Client: The target is a tRNA methyltransferase from Bacillaceae: MKIFENIVNHKVNNITGEELLKYAEPFKLEITKSQANKIAQYLRSTKVNIFDDKERVVLVKEIAKIAGPETAKEVNKLFVLFTKDKKK

The starting nanobody is: EVQLLESGGGLVQPGGSLRLSCAASGFIFFLSVMSWVRQAPGKGPEWVSAIMVIFGLTDYADSVKGRFTISRDNSKNTLYLQMNSLRAEDTAVYYCAKNRGVDPHAIEYRGQGTLVTVSS

Predicted starting complex, target first:
């Protein structure tokens, strides 16, 4: 369980703006290069654990500041799908 | 609707090779952890391997390390298992599975399975 979580956090927290755009493309997210670079810089400086609900909420709010609330809403849907074990 | 369609099973001699495929639909394949699970006759299910599709990160049961390779093709939403140096104990129904979250062992959905028989 934790091995994949650790690798994902490492990838997320060291992601470049270009990698972020590449990974976002299949999801049709409207993120500009400038926005992607700002998000990537935030992740690198903050070292977020995306599997921690509180830290993920803070990240989503920062994405809303950078890329707007609609992009943040779509990103949050993807985080929920990607990070949550079902409550069972 | 999640659909997982395995193929590529069959009869093979010890030492031989087979490549299993699994066509996936009804979910976001790119964000998924996918697994192969096998069940030998009269035995419980055994986790074989998992891949986190987005990053290509893999893990294997000790019993198959060095002989089996899990892979995928994102453009085709297809999961693969290359099985080399097959042995009689690899005889099982092999199931393609979609995991819950990023846990490589937490199976959420599985397919109907494809039979692999390793026999002289």
């Amino acid at each position: 369980m934790k091995i994949f979580e650790n690798i994902v956090n490492h990838k997320v927290n060291n992601i470049t703006g270009e990698e972020l755009l590449k990974y976002a493309e299949p999801f049709k997210l409207e993120i500009t290069k400038s926005q992607a670079n700002k998000i990537a810089q935030y992740l690198r400086s903050t070292k977020v654990n995306i599997f921690d609900d509180k830290e993920r909420v803070v990240l989503v709010k920062e994405i809303a500041k950078i890329a707007g609330p609609e992009t943040a809403k779509e990103v949050n849907k993807l985080f929920v799908l990607f990070t949550k074990d079902k409550k069972k | 609707e999640v659909q997982l369609l395995e193929s590529g099973g069959g009869l093979v001699q010890p030492g031989g090779s087979l490549r299993l495929s699994c066509a996936a639909s009804g979910f976001i394949f790119f964000l998924s952890v996918m697994s192969w699970v096998r069940q030998a006759p009269g035995k419980g299910p055994e986790w074989v391997s998992a891949i986190m599709v987005i990053f290509g990160l893999t893990d294997y049961a000790d019993s198959v390390k060095g002989r089996f390779t899990i892979s995928r093709d994102n453009s085709k939403n297809t999961l693969y298992l290359q099985m080399n140096s097959l042995r009689a104990e690899d005889t099982a129904v092999y199931y393609c599975a979609k995991n819950r979250g990023v846990d490589p062992h937490a199976i959420e959905y599985r397919g109907q399975g494809t039979l692999v028989t390793v026999s002289s």

Consultant: All the structures and outcomes we discuss are computed predictions, not laboratory measurements.

Client: Numbering each chain sequentially, how does the binder mutant Phe30Trp/Phe55Asn fare?

Consultant: Predicted binding is weaker, so the starting design remains our reference, the best so far. The mutations enlarge an aromatic ring in CDR1 and replace one in CDR2 with a small amide. Neither design can be placed reliably on the target, so contacts offer no explanation, and neither mutation can be blamed alone.

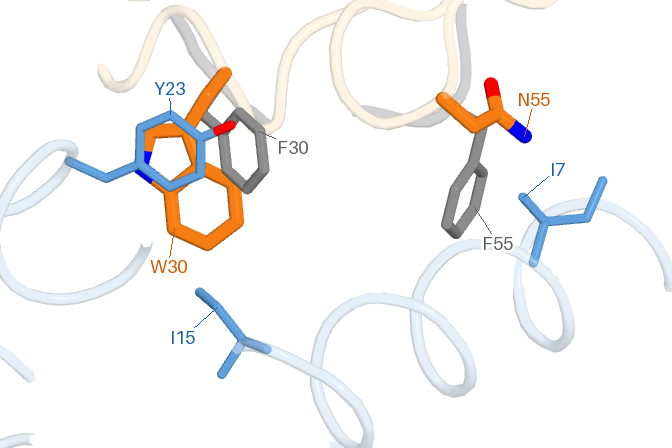
Phe30Trp/Phe55Asn, with the old binder laid onto the new pose, shows old side chains in gray, new ones in orange, and target Ile7, Ile15 and Tyr23 in blue. These views use one predicted model apiece and draw its polar contacts as dashes; some don't hold up in repeat predictions, and the text doesn't count them.

Client: What about Phe30Leu?

Consultant: Predicted affinity increases, and this mutant becomes the reference. Where the binding mode was uncertain, there is now a defined one, with Leu30 of CDR1 resting against the target's Pro26 and Phe27. A smaller, branched hydrophobic side chain may fit that nonpolar patch more easily than a rigid ring.

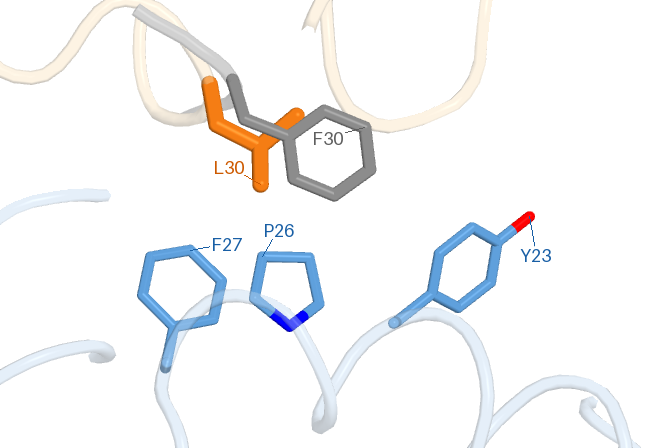
Phe30Leu is shown with target Tyr23, Pro26 and Phe27.

Client: With Leu30 in place, what does Thr58Arg/Gly101Arg do?

Consultant: Predicted binding is about the same, and neither mutation is kept. Position 58 in CDR2 makes no lasting contact either way. In CDR3, Arg101 retains glycine's backbone hydrogen bond to target Asp85, leans on that residue and forms a salt bridge with target Glu5. Binder Val102 also gains contact with target Phe4. The cost of ordering and desolvating arginine may offset these additions.

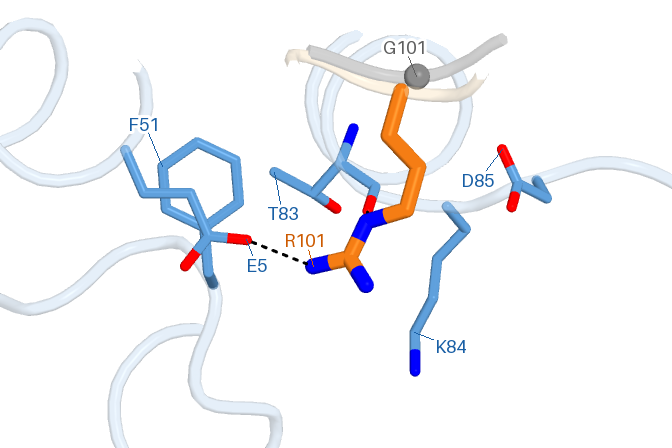
Gly101Arg appears with target Glu5, Phe51 and Asp85.

Client: And the conservative mutation Lys98Arg?

Consultant: Predicted affinity holds steady, so Lys98 stays. This CDR3 lysine only grazes the target's Asp85, and arginine finds no consistent partner, so there seems to be little at stake.

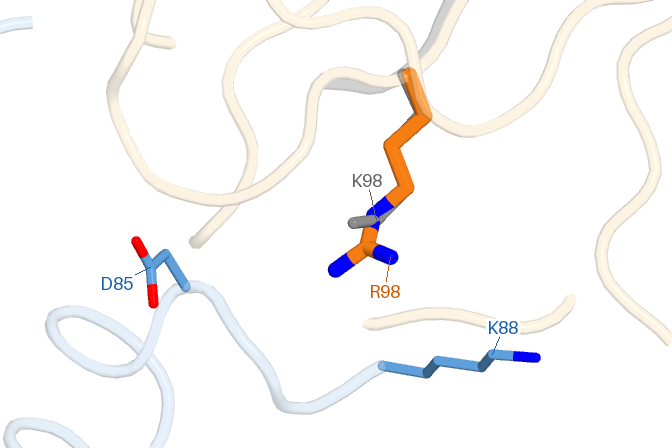
Lys98Arg is drawn with target Asp85 and Lys88.

Client: What happens when Arg100Ser removes a charge from CDR3?

Consultant: There is no real change in predicted binding, and the reference stands. Arg100 lies against target Asp85, which the short serine scarcely reaches. That contact apparently contributes little overall.

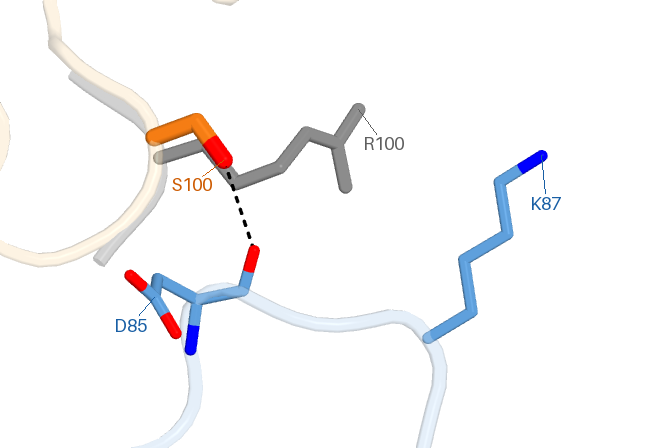
Arg100Ser is shown with target Asp85 and Lys87.

Client: How does Glu108Asn compare?

Consultant: Predicted affinity is similar, so the mutation is left out. Glu108 in CDR3 sits near the target's Asp85, putting negative charges together, while neutral asparagine just brushes target Lys88. Removing repulsion might be expected to help, but water may already screen it.

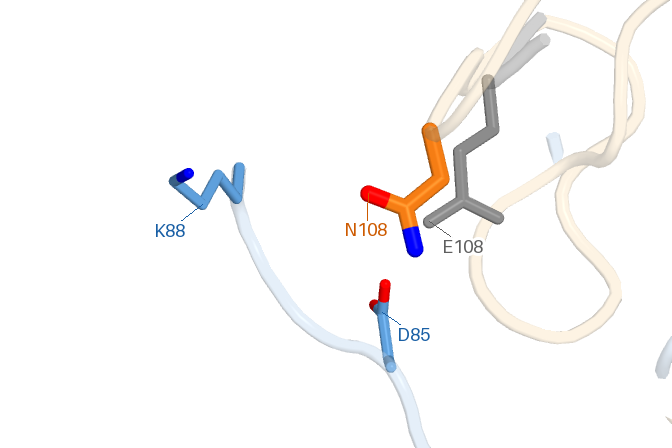
Glu108Asn appears with target Asp85 and Lys88.

Client: In CDR2, what is the effect of Met52Gln?

Consultant: Predicted affinity falls sharply, and the reference keeps Met52. Methionine nestles against the target's Phe4, Val8 and Phe82, whereas the glutamine mutant has no dependable placement at all. The side chains are of similar length, which points to polarity: an amide would give up its hydrogen bonds to water and find no replacements on this hydrophobic surface.

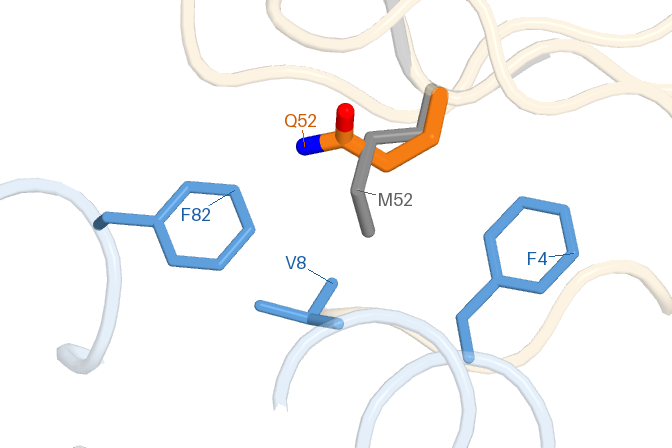
Met52Gln is drawn with target Phe4, Val8 and Phe82.

Client: What if Arg100Gly removes that arginine's side chain entirely?

Consultant: Predicted binding stays level, and Arg100 is retained. Arginine's packing against target Asp85 gives way to a hydrogen bond between the backbones of Gly100 and target Lys86. Together with the serine mutant, this suggests that the side chain is dispensable.

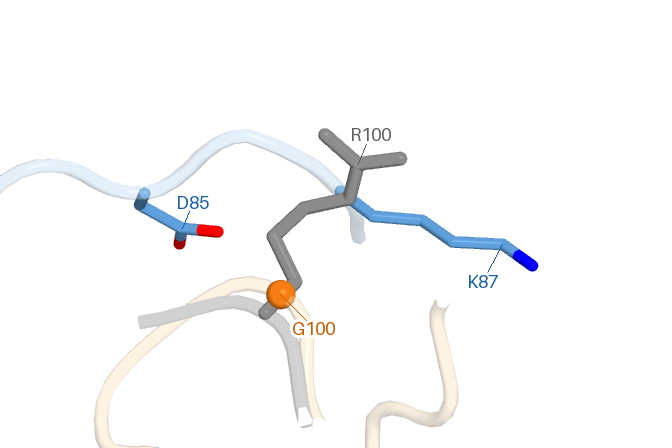
Arg100Gly is shown with target Asp85 and Lys87.

Client: What does His105Tyr do?

Consultant: It leaves predicted affinity essentially unchanged and is not carried forward. Neither ring at this CDR3 position keeps in touch with the target, so tyrosine's extra bulk and hydroxyl presumably have nothing to act on.

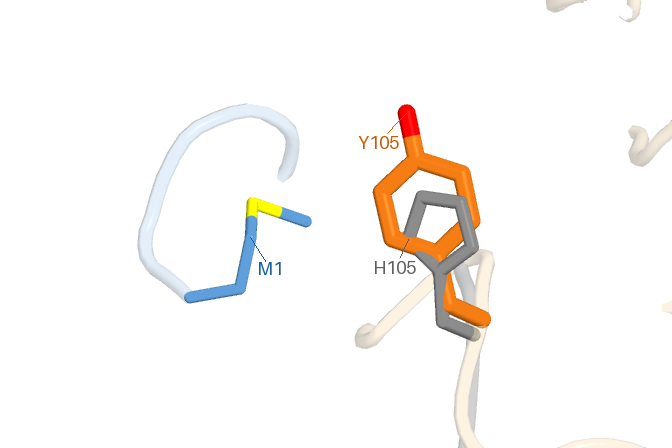
His105Tyr appears with target Met1.

Client: And reversing a charge with Glu108Arg?

Consultant: Predicted binding is comparable, so the reference stays. Glutamate's like-charge approach to target Asp85 is replaced by packing and a salt bridge with that residue. The contacts look more favorable, but an ion pair open to solvent often barely repays the water it displaces, which may be the case here.

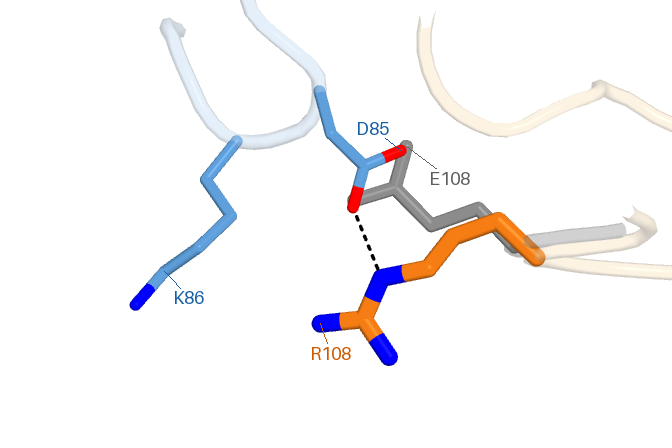
Glu108Arg is drawn with target Asp85 and Lys86.

Client: How does Leu57Ser fare?

Consultant: It is predicted to strengthen binding, and Ser57 joins Leu30 in the reference. Both leucine and serine at this CDR2 position touch the target's Ile7. Nearby, binder Met52 gains contact with target Ile7 and loses it with Phe82. The smaller residue may let the loop settle differently against the helix, though the contacts do not clearly explain the gain.

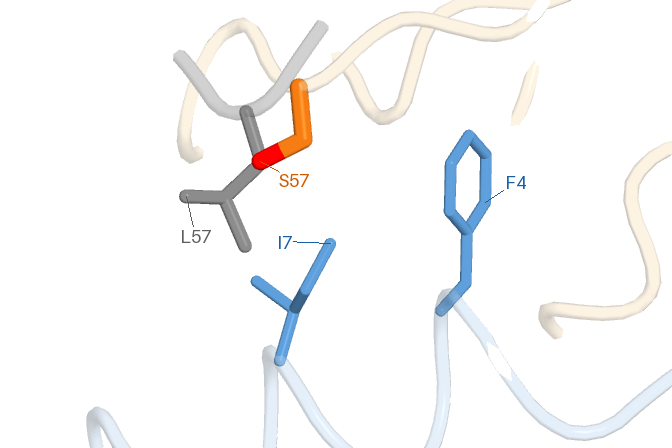
Leu57Ser is shown with target Phe4 and Ile7.

Client: On that background, what about His105Phe?

Consultant: Predicted affinity hardly moves, and His105 remains. Histidine has no persistent contact here, and phenylalanine only skims the target's Met1. Binder Ile54 also picks up target Phe82, without evident benefit. A glancing touch on a chain end probably buries too little surface to matter.

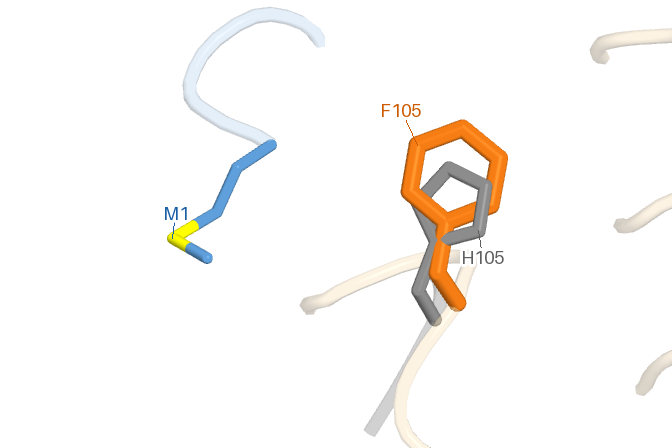
His105Phe appears with target Met1.

Client: What comes of Met52Ile/Glu108Trp?

Consultant: Predicted affinity rises greatly, and both mutations enter the reference. Met52 contacts target Phe4, Ile7 and Val8; Ile52 keeps Phe4 and Ile7 and reaches Phe82 in place of Val8. Its stiffer, branched shape may suit this hydrophobic cluster. Glu108 only brushes target Lys84 in the previous reference, whereas Trp108 lies along the target's Asp85, Lys86 and Lys87. This mutant alone cannot tell us how to divide the credit.

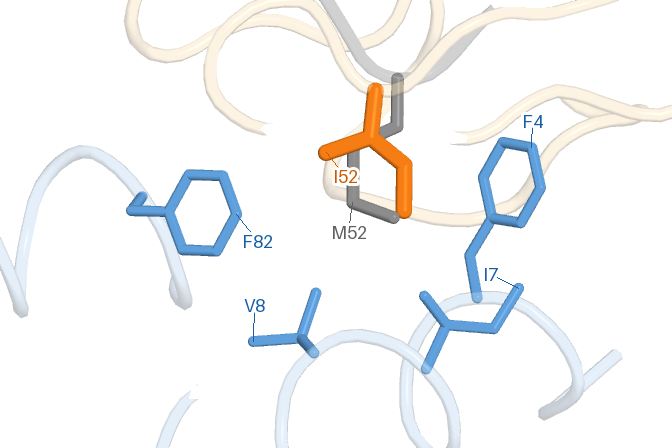
Met52Ile is drawn with target Phe4, Ile7, Val8 and Phe82.

Client: Then what does Trp108Gln show?

Consultant: Predicted binding is much the same, and the reference keeps Trp108. Glutamine gives up the broad contact with target Asp85 through Lys87 for a light touch on Lys86, and binder His105 loses the contact with target Met1 that it has in the current reference. Since tryptophan can go at so little cost, I infer that Ile52 supplies most of the preceding gain.

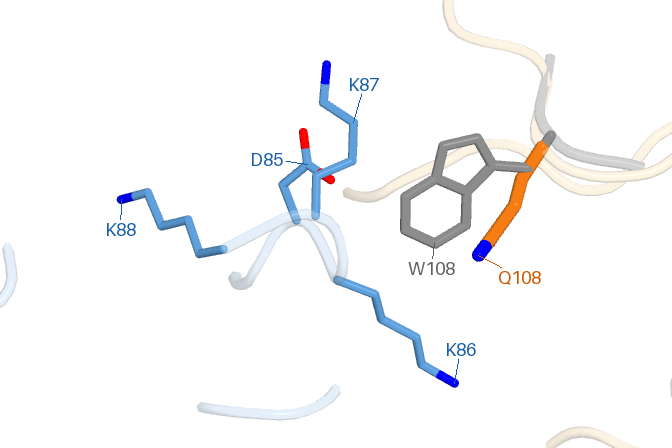
Trp108Gln is shown with target Asp85, Lys86, Lys87 and Lys88.

Client: How about Phe55Val in CDR2?

Consultant: It is predicted to impair binding severely, so Phe55 stays. The ring spans the target's Val8, Lys11 and Tyr23, while valine reaches only Lys11. Binder Pro104 and His105 also lose contact with target Met1. Hydrophobic character alone seems insufficient here, and the site probably needs the ring's reach and broad face.

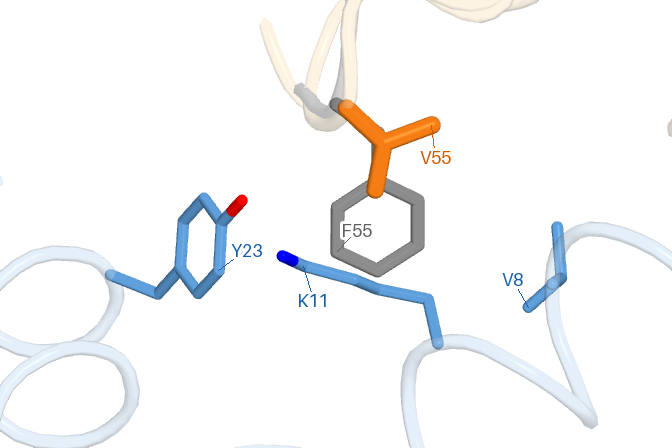
Phe55Val appears with target Val8, Lys11 and Tyr23.

Client: What does Tyr109Trp do at the end of CDR3?

Consultant: Predicted affinity shows no clear shift, and Tyr109 is kept. Tyrosine rests on target Lys87, but tryptophan makes no stable contact, and neighboring Trp108 comes away from target Asp85 and Lys86. Tolerating these losses again suggests that the target's charged tail contributes little.

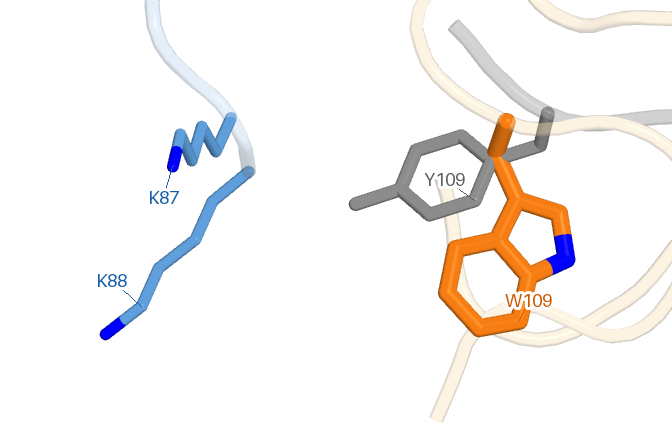
Tyr109Trp is drawn with target Lys87 and Lys88.

Client: And Ile52Val?

Consultant: Predicted binding is far weaker, so Ile52 remains. Valine is only a methylene group smaller, yet it holds on to target Phe4 while losing Ile7 and Phe82. Binder Pro104 also parts from target Met1. Valine shares isoleucine's branching and nonpolar character, so the likely problem is that it is too short to fill the space.

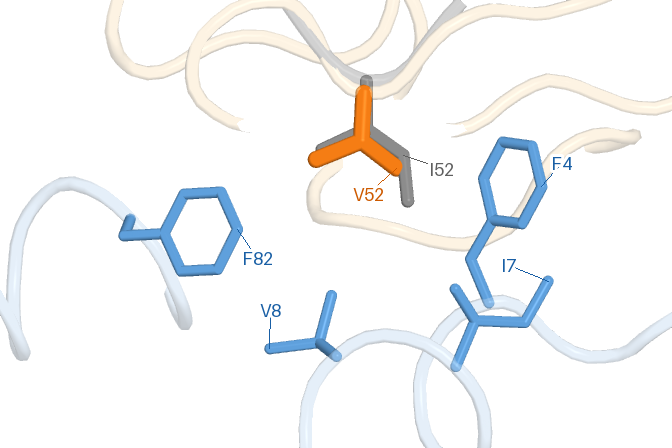
Ile52Val is shown with target Phe4, Ile7, Val8 and Phe82.

Client: What about the larger side chains of Ile52Trp/Val102Met?

Consultant: Predicted affinity decreases steeply, and neither mutation is adopted. In the reference, Ile52 meets target Phe4, Ile7 and Phe82, while Val102 in CDR3 meets target Glu5, Phe51 and Phe82. The mutant has no well-defined binding mode. Crowding around Phe82 is plausible, but either mutation, or both, could be responsible.

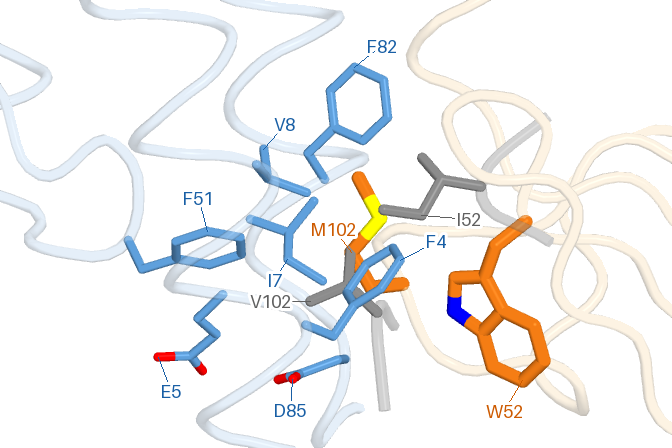
Ile52Trp/Val102Met appears with target residues including Phe4, Glu5, Ile7, Phe51 and Phe82.

Client: Which design ranks highest overall?

Consultant: The one carrying Phe30Leu/Met52Ile/Leu57Ser/Glu108Trp. Its predicted binding is far stronger than that of the starting design, and its interface is modelled with confidence. Its sequence is: EVQLLESGGGLVQPGGSLRLSCAASGFIFLLSVMSWVRQAPGKGPEWVSAIIVIFGSTDYADSVKGRFTISRDNSKNTLYLQMNSLRAEDTAVYYCAKNRGVDPHAIWYRGQGTLVTVSS

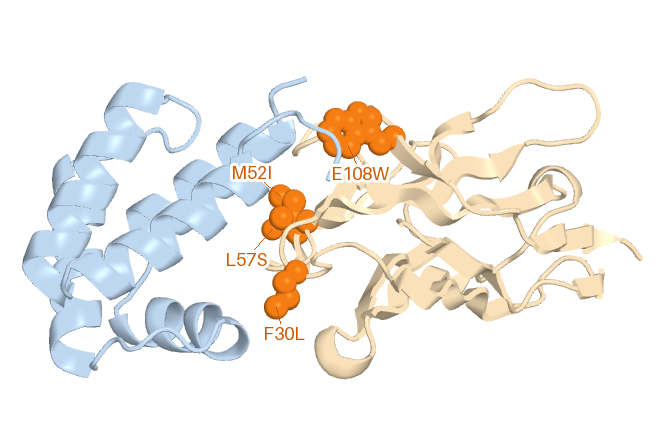
The whole final complex shows the target in pale blue and the binder in pale orange, with side chains that differ from the start as orange spheres.

Client: So what does this target want from a binder?

Consultant: The predictions favor closely fitted hydrophobic side chains against its helices. Binder position 52 does best with isoleucine, bridging target Phe4, Ile7 and Phe82. Position 55 favors phenylalanine, reaching across target Val8, Lys11 and Tyr23. Leucine is preferred to phenylalanine at 30, against target Pro26 and Phe27, and small serine to leucine at 57, beside target Ile7. Binder Leu31, Ile54 and Val102 extend this nonpolar face, although no mutant isolates their contributions.

The predictions argue against a polar or shorter side chain at 52 and a small one at 55, and against enlarging 52 and 102 together. Binder positions 98, 100, 105, 108 and 109 tolerate the substitutions tried, and added salt bridges to target Glu5 or Asp85 bring no evident gain. Predicted affinity depends mainly on how well the binder's side chains fit the hydrophobic patch.